A phenylalanine set among the acidic side chains of one helix marks this site on the Fe-S metabolism associated domain-containing protein. The binder is a nanobody, and both chains are numbered sequentially rather than by an antibody convention. All structures and outcomes here are computed, not measured, and real binding may differ.

Target sequence: MTYSKELSELIDEFQDIEDKMERLEMVFDLAEEVNLLPIEQWNDNTRVQGCQSEAHVRVEIVDSNVNFYSGADSKLVQGLMGILTMAIHGVDADMVLELTPEFATEMGILNSLSPSRSNGFRNMFDKVMKEIKLQV

Starting nanobody: QVQLVESGGGLVQPGGSLRLSCAASGFTLRDYGNYWVRQAPGKGPEWLSHMYARSDKTKYTDSVKGRFTISRDNAKNTLYLQMNSLKPDDTAVYYCVALELSEDSRLYWGQGTQVTVSS

At the outset, the nanobody's CDR2 faces target Glu22, Glu25 and Asp29, while CDR3 covers the phenylalanine, Phe28, and reaches target Ser114 and Arg117. Each round modifies the working design, the best one so far.

## Round 1: Tyr52Ser and Ala53Ser

In CDR2, Tyr52 lies against target Glu22, Glu25 and Met26 and hydrogen-bonds to Asp29, while the backbone of binder Ala53 bonds to target Glu25. The calculation disfavors changing both to serine. Ser53 adds a hydrogen bond to Glu25, but Ser52 hardly reaches the helix, and the lost ring contacts probably outweigh that gain.

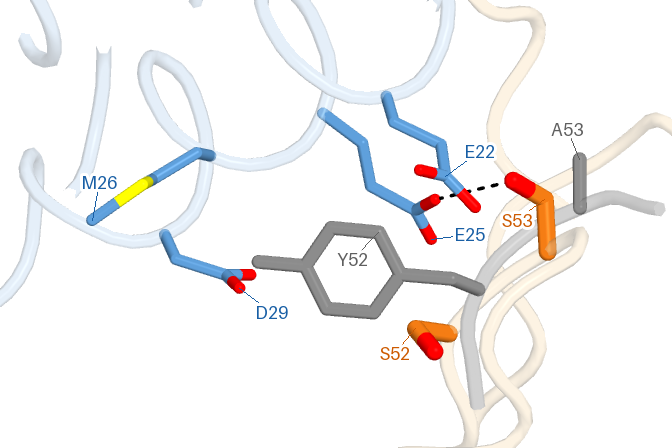
Tyr52Ser and Ala53Ser, with old side chains in gray, new ones in orange, and target Glu22, Glu25, Met26 and Asp29 in blue. Here and below, any dashes link polar atoms that lie close in one sampled model; a bond that most other predictions lack is treated as absent in the text.

## Round 2: Leu101Ile and Ser102Thr

In CDR3, Leu101 rests on target Glu25 and Phe28, and Ser102 grazes target Met21 and Phe28. The pair is strongly favored and enters the working design. Ile101 keeps the leucine's contacts and adds target Met21 and Leu24, while Thr102 stays peripheral. Isoleucine's branching may suit this hydrophobic patch, though this round cannot separate the substitutions.

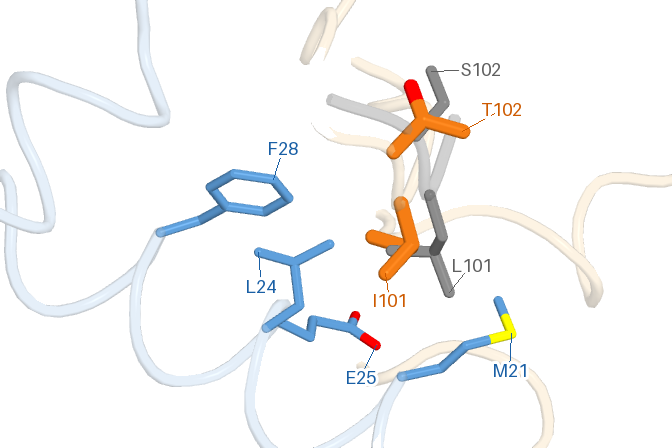
Leu101Ile and Ser102Thr beside target Met21, Leu24, Glu25 and Phe28.

## Round 3: Ala53His and Lys57Asn

Binder Ala53 holds target Glu25 through its backbone, and Lys57 forms a salt bridge with target Glu22. This variant is disfavored. His53 gains contacts with target Met21 and Glu25, but the salt bridge disappears and binder Ile101 slips off Phe28. Giving up a positive charge beside an acidic helix may be part of the cost.

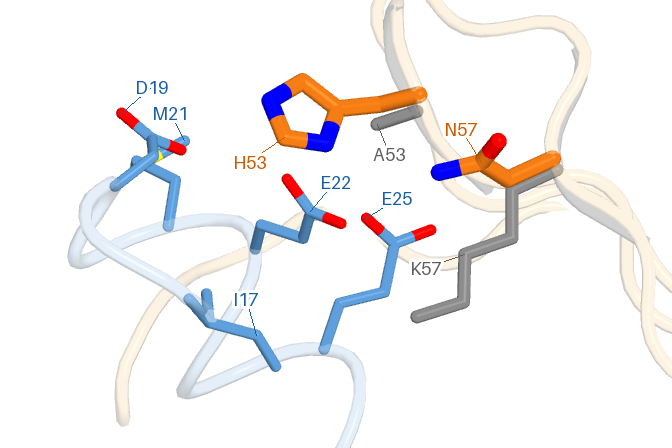
Ala53His and Lys57Asn near target Met21, Glu22 and Glu25.

## Round 4: Ile101Phe

An aromatic ring replaces the isoleucine that spans target Met21, Leu24, Glu25 and Phe28. The calculation strongly disfavors it. Phe101 retains only Met21 and Glu25, and binder Glu103 loses contacts with target Leu76 and the Ser114 backbone. The ring seems too bulky to fit without disturbing CDR3.

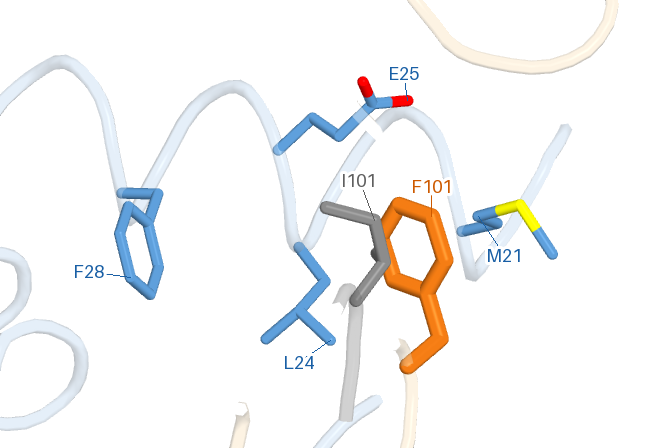
Ile101Phe with target Met21, Leu24, Glu25 and Phe28.

## Round 5: Leu107Glu

Leu107 in CDR3 has no persistent contact with the target. Glutamate here is favored and carried forward. It only brushes target Lys75, so direct contact explains little, although attraction between the opposite charges may contribute.

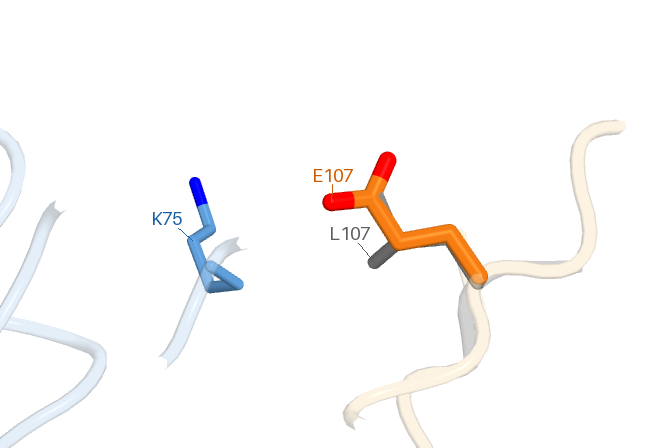
Leu107Glu near target Lys75.

## Round 6: Tyr52Glu and Glu107Pro

Binder Tyr52 now lies on target Glu22 and Glu25 and bonds to Asp29, while binder Glu107 sits near target Lys75. The combination is strongly disfavored, and the nanobody cannot be placed reliably. A carboxylate facing the acidic helix, a proline constraining CDR3, or both could be responsible.

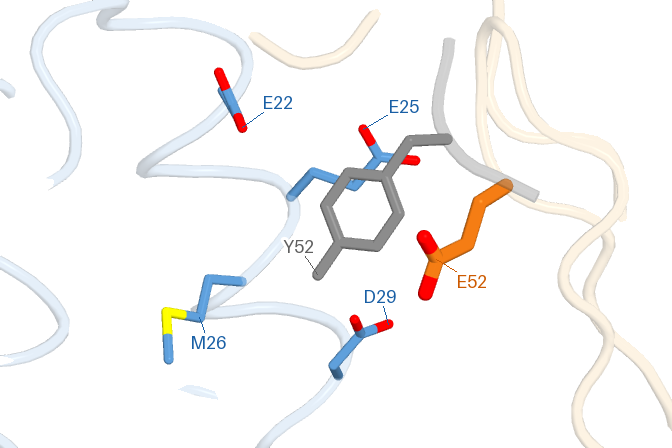
Tyr52Glu with target Glu22, Glu25, Met26 and Asp29.

## Round 7: Gly33Ser and Glu107Gln

Gly33 in CDR1 lightly touches target Glu25, as binder Glu107 does target Lys75. The calculation is indifferent to the pair, and the working design stands. Ser33 gains a hydrogen bond to Glu25 and Gln107 remains near Lys75, but binder Ile101 loses its packing against Phe28. Gains and losses may cancel.

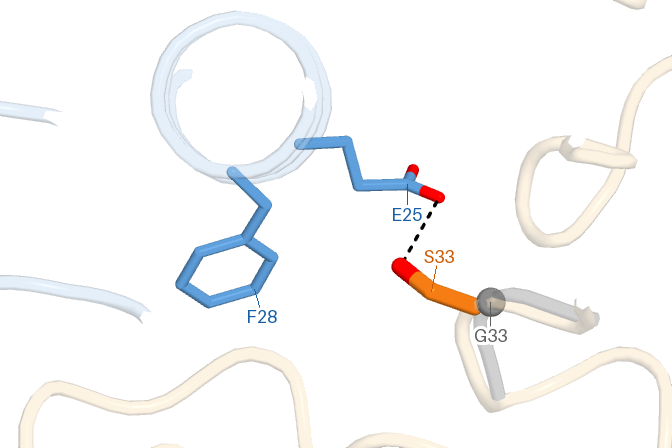
Gly33Ser beside target Glu25 and Phe28.

## Round 8: Tyr52Trp and Ser105Gly

Binder Tyr52 contacts target Glu22, Glu25 and Asp29. Ser105 in CDR3 nestles against target Phe28 and Lys75 and hydrogen-bonds to the backbone of Lys75 and Leu76. The variant is neither favored nor disfavored, and is not kept. Trp52 covers Glu25 and Asp29, whereas Gly105 gives up the serine's bonds, so one effect could mask the other.

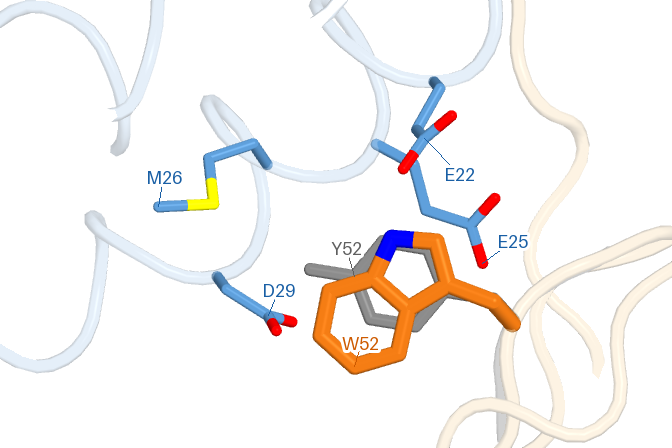
Tyr52Trp with target Glu22, Glu25, Met26 and Asp29.

## Round 9: Tyr52Trp and Leu99Ile

The same substitution of Tyr52, on the acidic helix, now accompanies one at binder Leu99, which contacts target Phe28 and Lys75. The calculation favors this pair, and both join the working design. Trp52 again covers Glu25 and Asp29, and Ile99 keeps the leucine's partners. A closer fit at either position is plausible, but neither is tested alone.

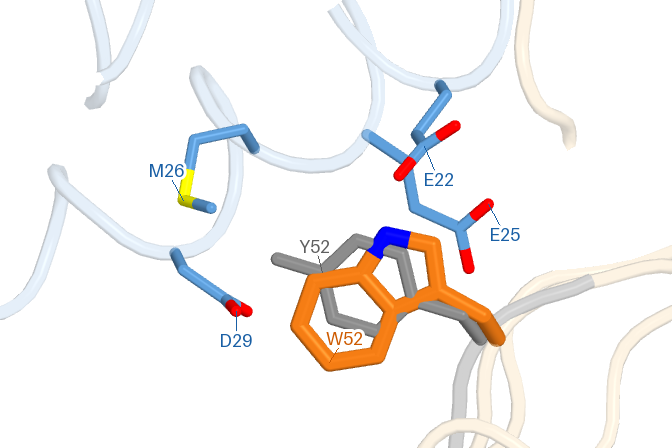
Tyr52Trp facing target Glu22, Glu25, Met26 and Asp29.

## Round 10: Thr102Ser and Glu103Trp

Binder Thr102 skims target Leu24 and Phe28. Its neighbor Glu103 fits against target Leu76, Leu113, Ser114 and Arg117, hydrogen-bonding to the last two. Replacing them is strongly disfavored. Ser102 stays marginal, while Trp103 reaches target Leu24, Ile109 and Ser112 but abandons Ser114 and Arg117. The new packing apparently cannot replace the polar network.

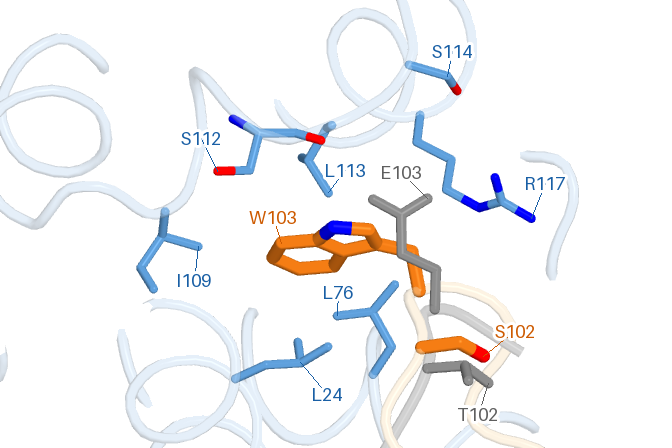
Thr102Ser and Glu103Trp among target Leu24, Leu76, Ile109, Ser112, Leu113, Ser114 and Arg117.

## Round 11: His50Asn and Ser105Val

His50 in CDR2 hydrogen-bonds to both target Glu25 and Asp29, and binder Ser105 to the backbone of target Lys75 and Leu76. The calculation strongly disfavors the variant. Asn50 scarcely reaches Asp29, and Val105, although it contacts target Phe28, Leu76 and Arg117, lacks the serine's hydroxyl. Either set of lost bonds could account for the result.

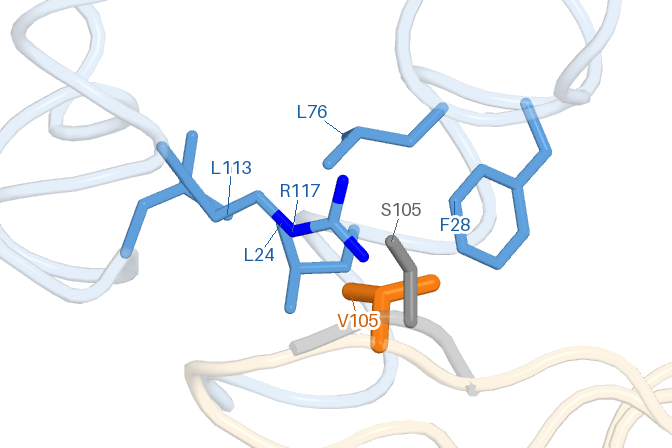
Ser105Val, with the old binder laid onto the new pose, near target Phe28, Leu76 and Arg117.

## Round 12: Tyr35Phe and Asp104His

Binder Tyr35 grazes target Glu25, Phe28 and Asp29, and binder Asp104 just reaches target Arg117. Together the substitutions are strongly disfavored. Phe35 settles on Phe28 and His104 remains marginal, while binder Trp47 loses target Glu32 and binder Glu103 loses target Leu76 and the Ser114 backbone. The harm may therefore be indirect.

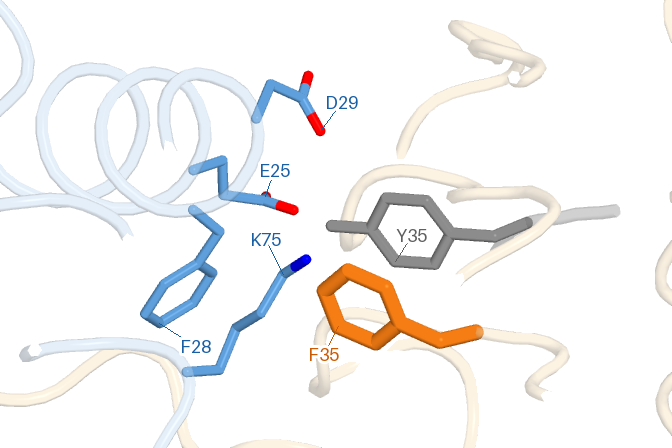
Tyr35Phe with target Glu25, Phe28, Asp29 and Lys75.

## Round 13: Gly33Asp

Aspartate replaces the CDR1 glycine that lies just within reach of target Glu25. It is strongly disfavored, and no dependable complex is predicted. Since serine is accommodated here in round 7, repulsion from Glu25 is a likely cause, perhaps compounded by crowding.

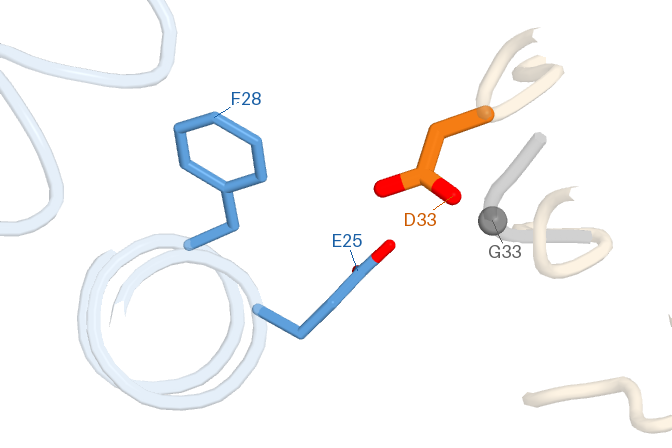
Gly33Asp beside target Glu25 and Phe28.

## Round 14: Thr102Ser

Binder Thr102, in light contact with target Leu24 and Phe28, now changes alone. The calculation shows no real preference, so threonine stays. Serine makes the same faint contacts, which points to Leu101Ile as the source of the gain in round 2 and to Glu103Trp as the source of the loss in round 10.

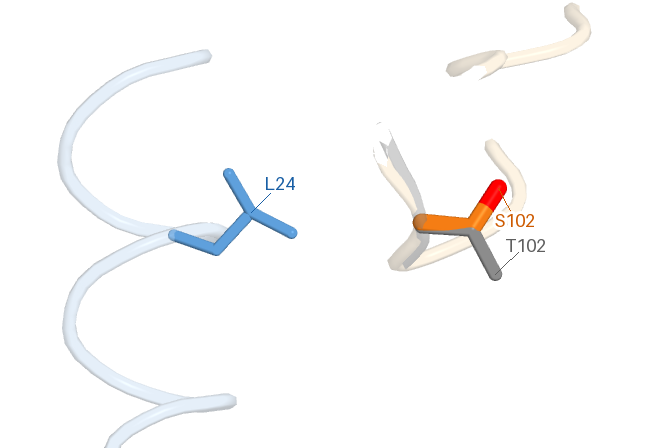
Thr102Ser near target Leu24.

## Round 15: Ser105Glu and Glu107Trp

Binder Ser105 sits against target Phe28 and the backbone of Lys75 and Leu76, with binder Glu107 at the edge of Lys75. The pair is strongly disfavored. Glu105 preserves the serine's contacts and adds a bond to target Ser74, and Trp107 leans on Lys75. These contacts do not explain the result.

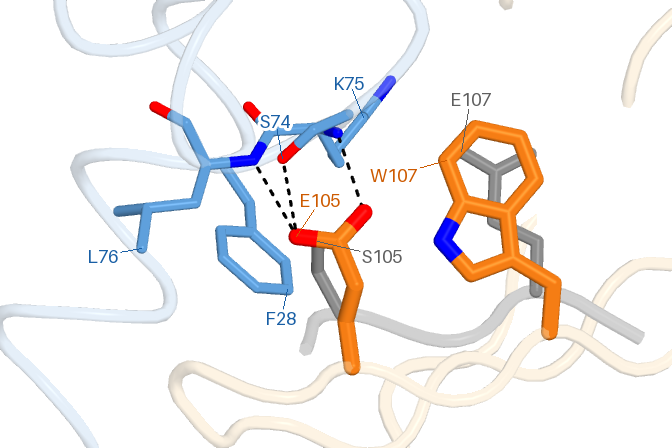
Ser105Glu and Glu107Trp with target Phe28, Ser74, Lys75 and Leu76.

## Round 16: Glu100Trp and Ile101Trp

Binder Glu100 only brushes target Phe28, whereas Ile101 spans target Met21, Leu24, Glu25 and Phe28. The calculation strongly disfavors the two tryptophans. Trp100 reaches Met21, but Trp101 loses Met21 and Leu24, and other CDR3 contacts loosen. As in round 4, bulk probably unseats the loop.

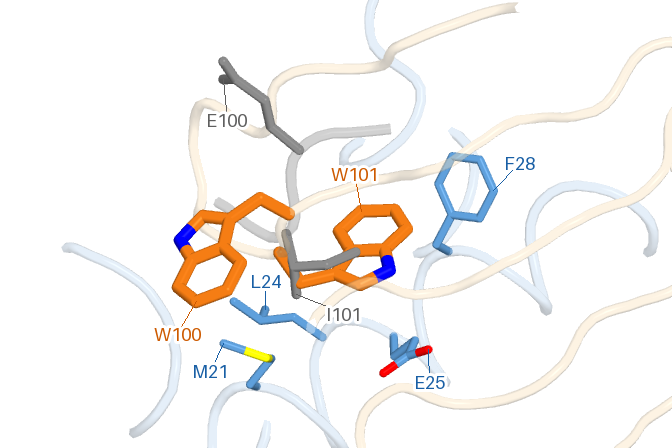
Glu100Trp and Ile101Trp beside target Met21, Leu24, Glu25 and Phe28.

## Round 17: Thr102Gly

This substitution removes a binder side chain that merely skims target Leu24 and Phe28. It is strongly disfavored. Gly102 remains peripheral, but binder Ile99 and Ser105 lose packing against target Lys75, and binder Glu103 against target Leu113. Because serine and threonine both serve, glycine may leave the loop too flexible.

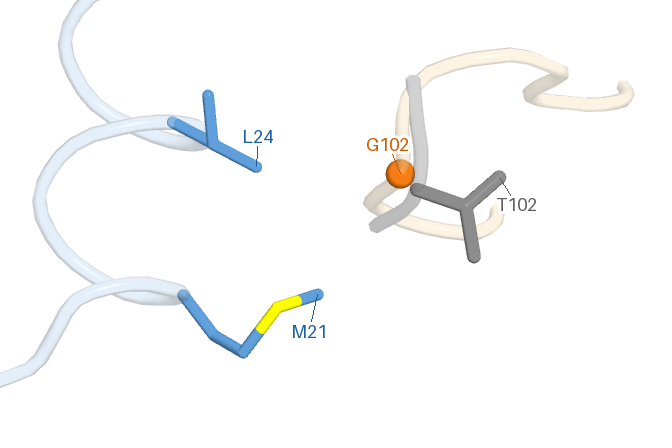
Thr102Gly near target Met21 and Leu24.

## Round 18: Glu100Ser and Ser105Leu

Binder Glu100 grazes target Phe28, while Ser105 rests on that ring and bonds to the backbone of target Lys75 and Leu76. The variant is strongly disfavored, and its placement is uncertain. Leucine may crowd a site whose hydrogen bonds its side chain cannot make, though Glu100Ser could also contribute.

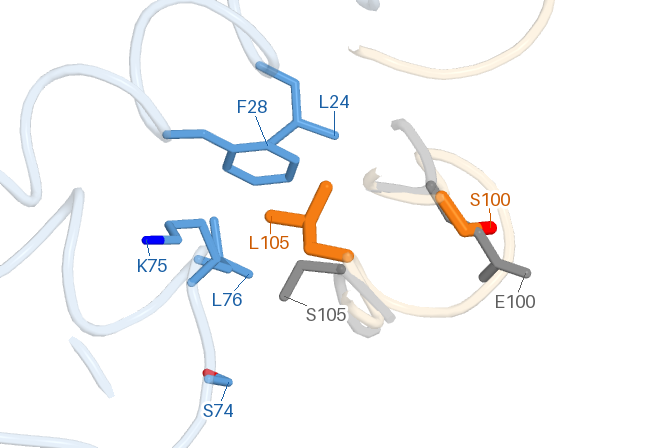
Glu100Ser and Ser105Leu, laid onto the earlier design's pose, near target Phe28, Ser74, Lys75 and Leu76.

## The resulting design and the site's preferences

The best design is that of round 9, carrying Tyr52Trp, Leu99Ile, Leu101Ile, Ser102Thr and Leu107Glu. The calculation strongly favors it over the start and predicts its interface with confidence.

Final nanobody: QVQLVESGGGLVQPGGSLRLSCAASGFTLRDYGNYWVRQAPGKGPEWLSHMWARSDKTKYTDSVKGRFTISRDNAKNTLYLQMNSLKPDDTAVYYCVAIEITEDSREYWGQGTQVTVSS

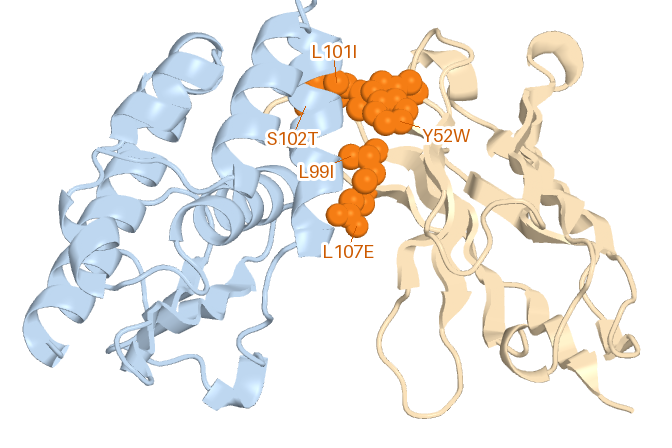
The final complex, with the target in pale blue, the binder in pale orange and the substituted side chains as orange spheres.

Against the target's acidic Glu22, Glu25 and Asp29, the predictions favor a CDR2 with a hydrogen-bonding histidine at 50, an aromatic ring at 52 and a lysine at 57. Around target Phe28 they favor branched aliphatic side chains at binder positions 99 and 101, most clearly isoleucine at 101, with framework Trp47 covering target Glu32 and Lys75. Binder Glu103 supplies the polar link to target Ser114 and Arg117, and the small Ser105 bonds to the target backbone at Lys75 and Leu76. Near Lys75, glutamate is preferred to leucine at binder position 107.

The predictions disfavor acidic side chains facing the acidic helix, aromatic rings at binder positions 101 and 103, and glycine at 102. Every variant with a larger residue at 105 also fares poorly, although that evidence, like the evidence for CDR2, comes only from paired substitutions. Overall, they favor preserving the fit of CDR3 and its hydrogen bonds over adding contacts through bulk.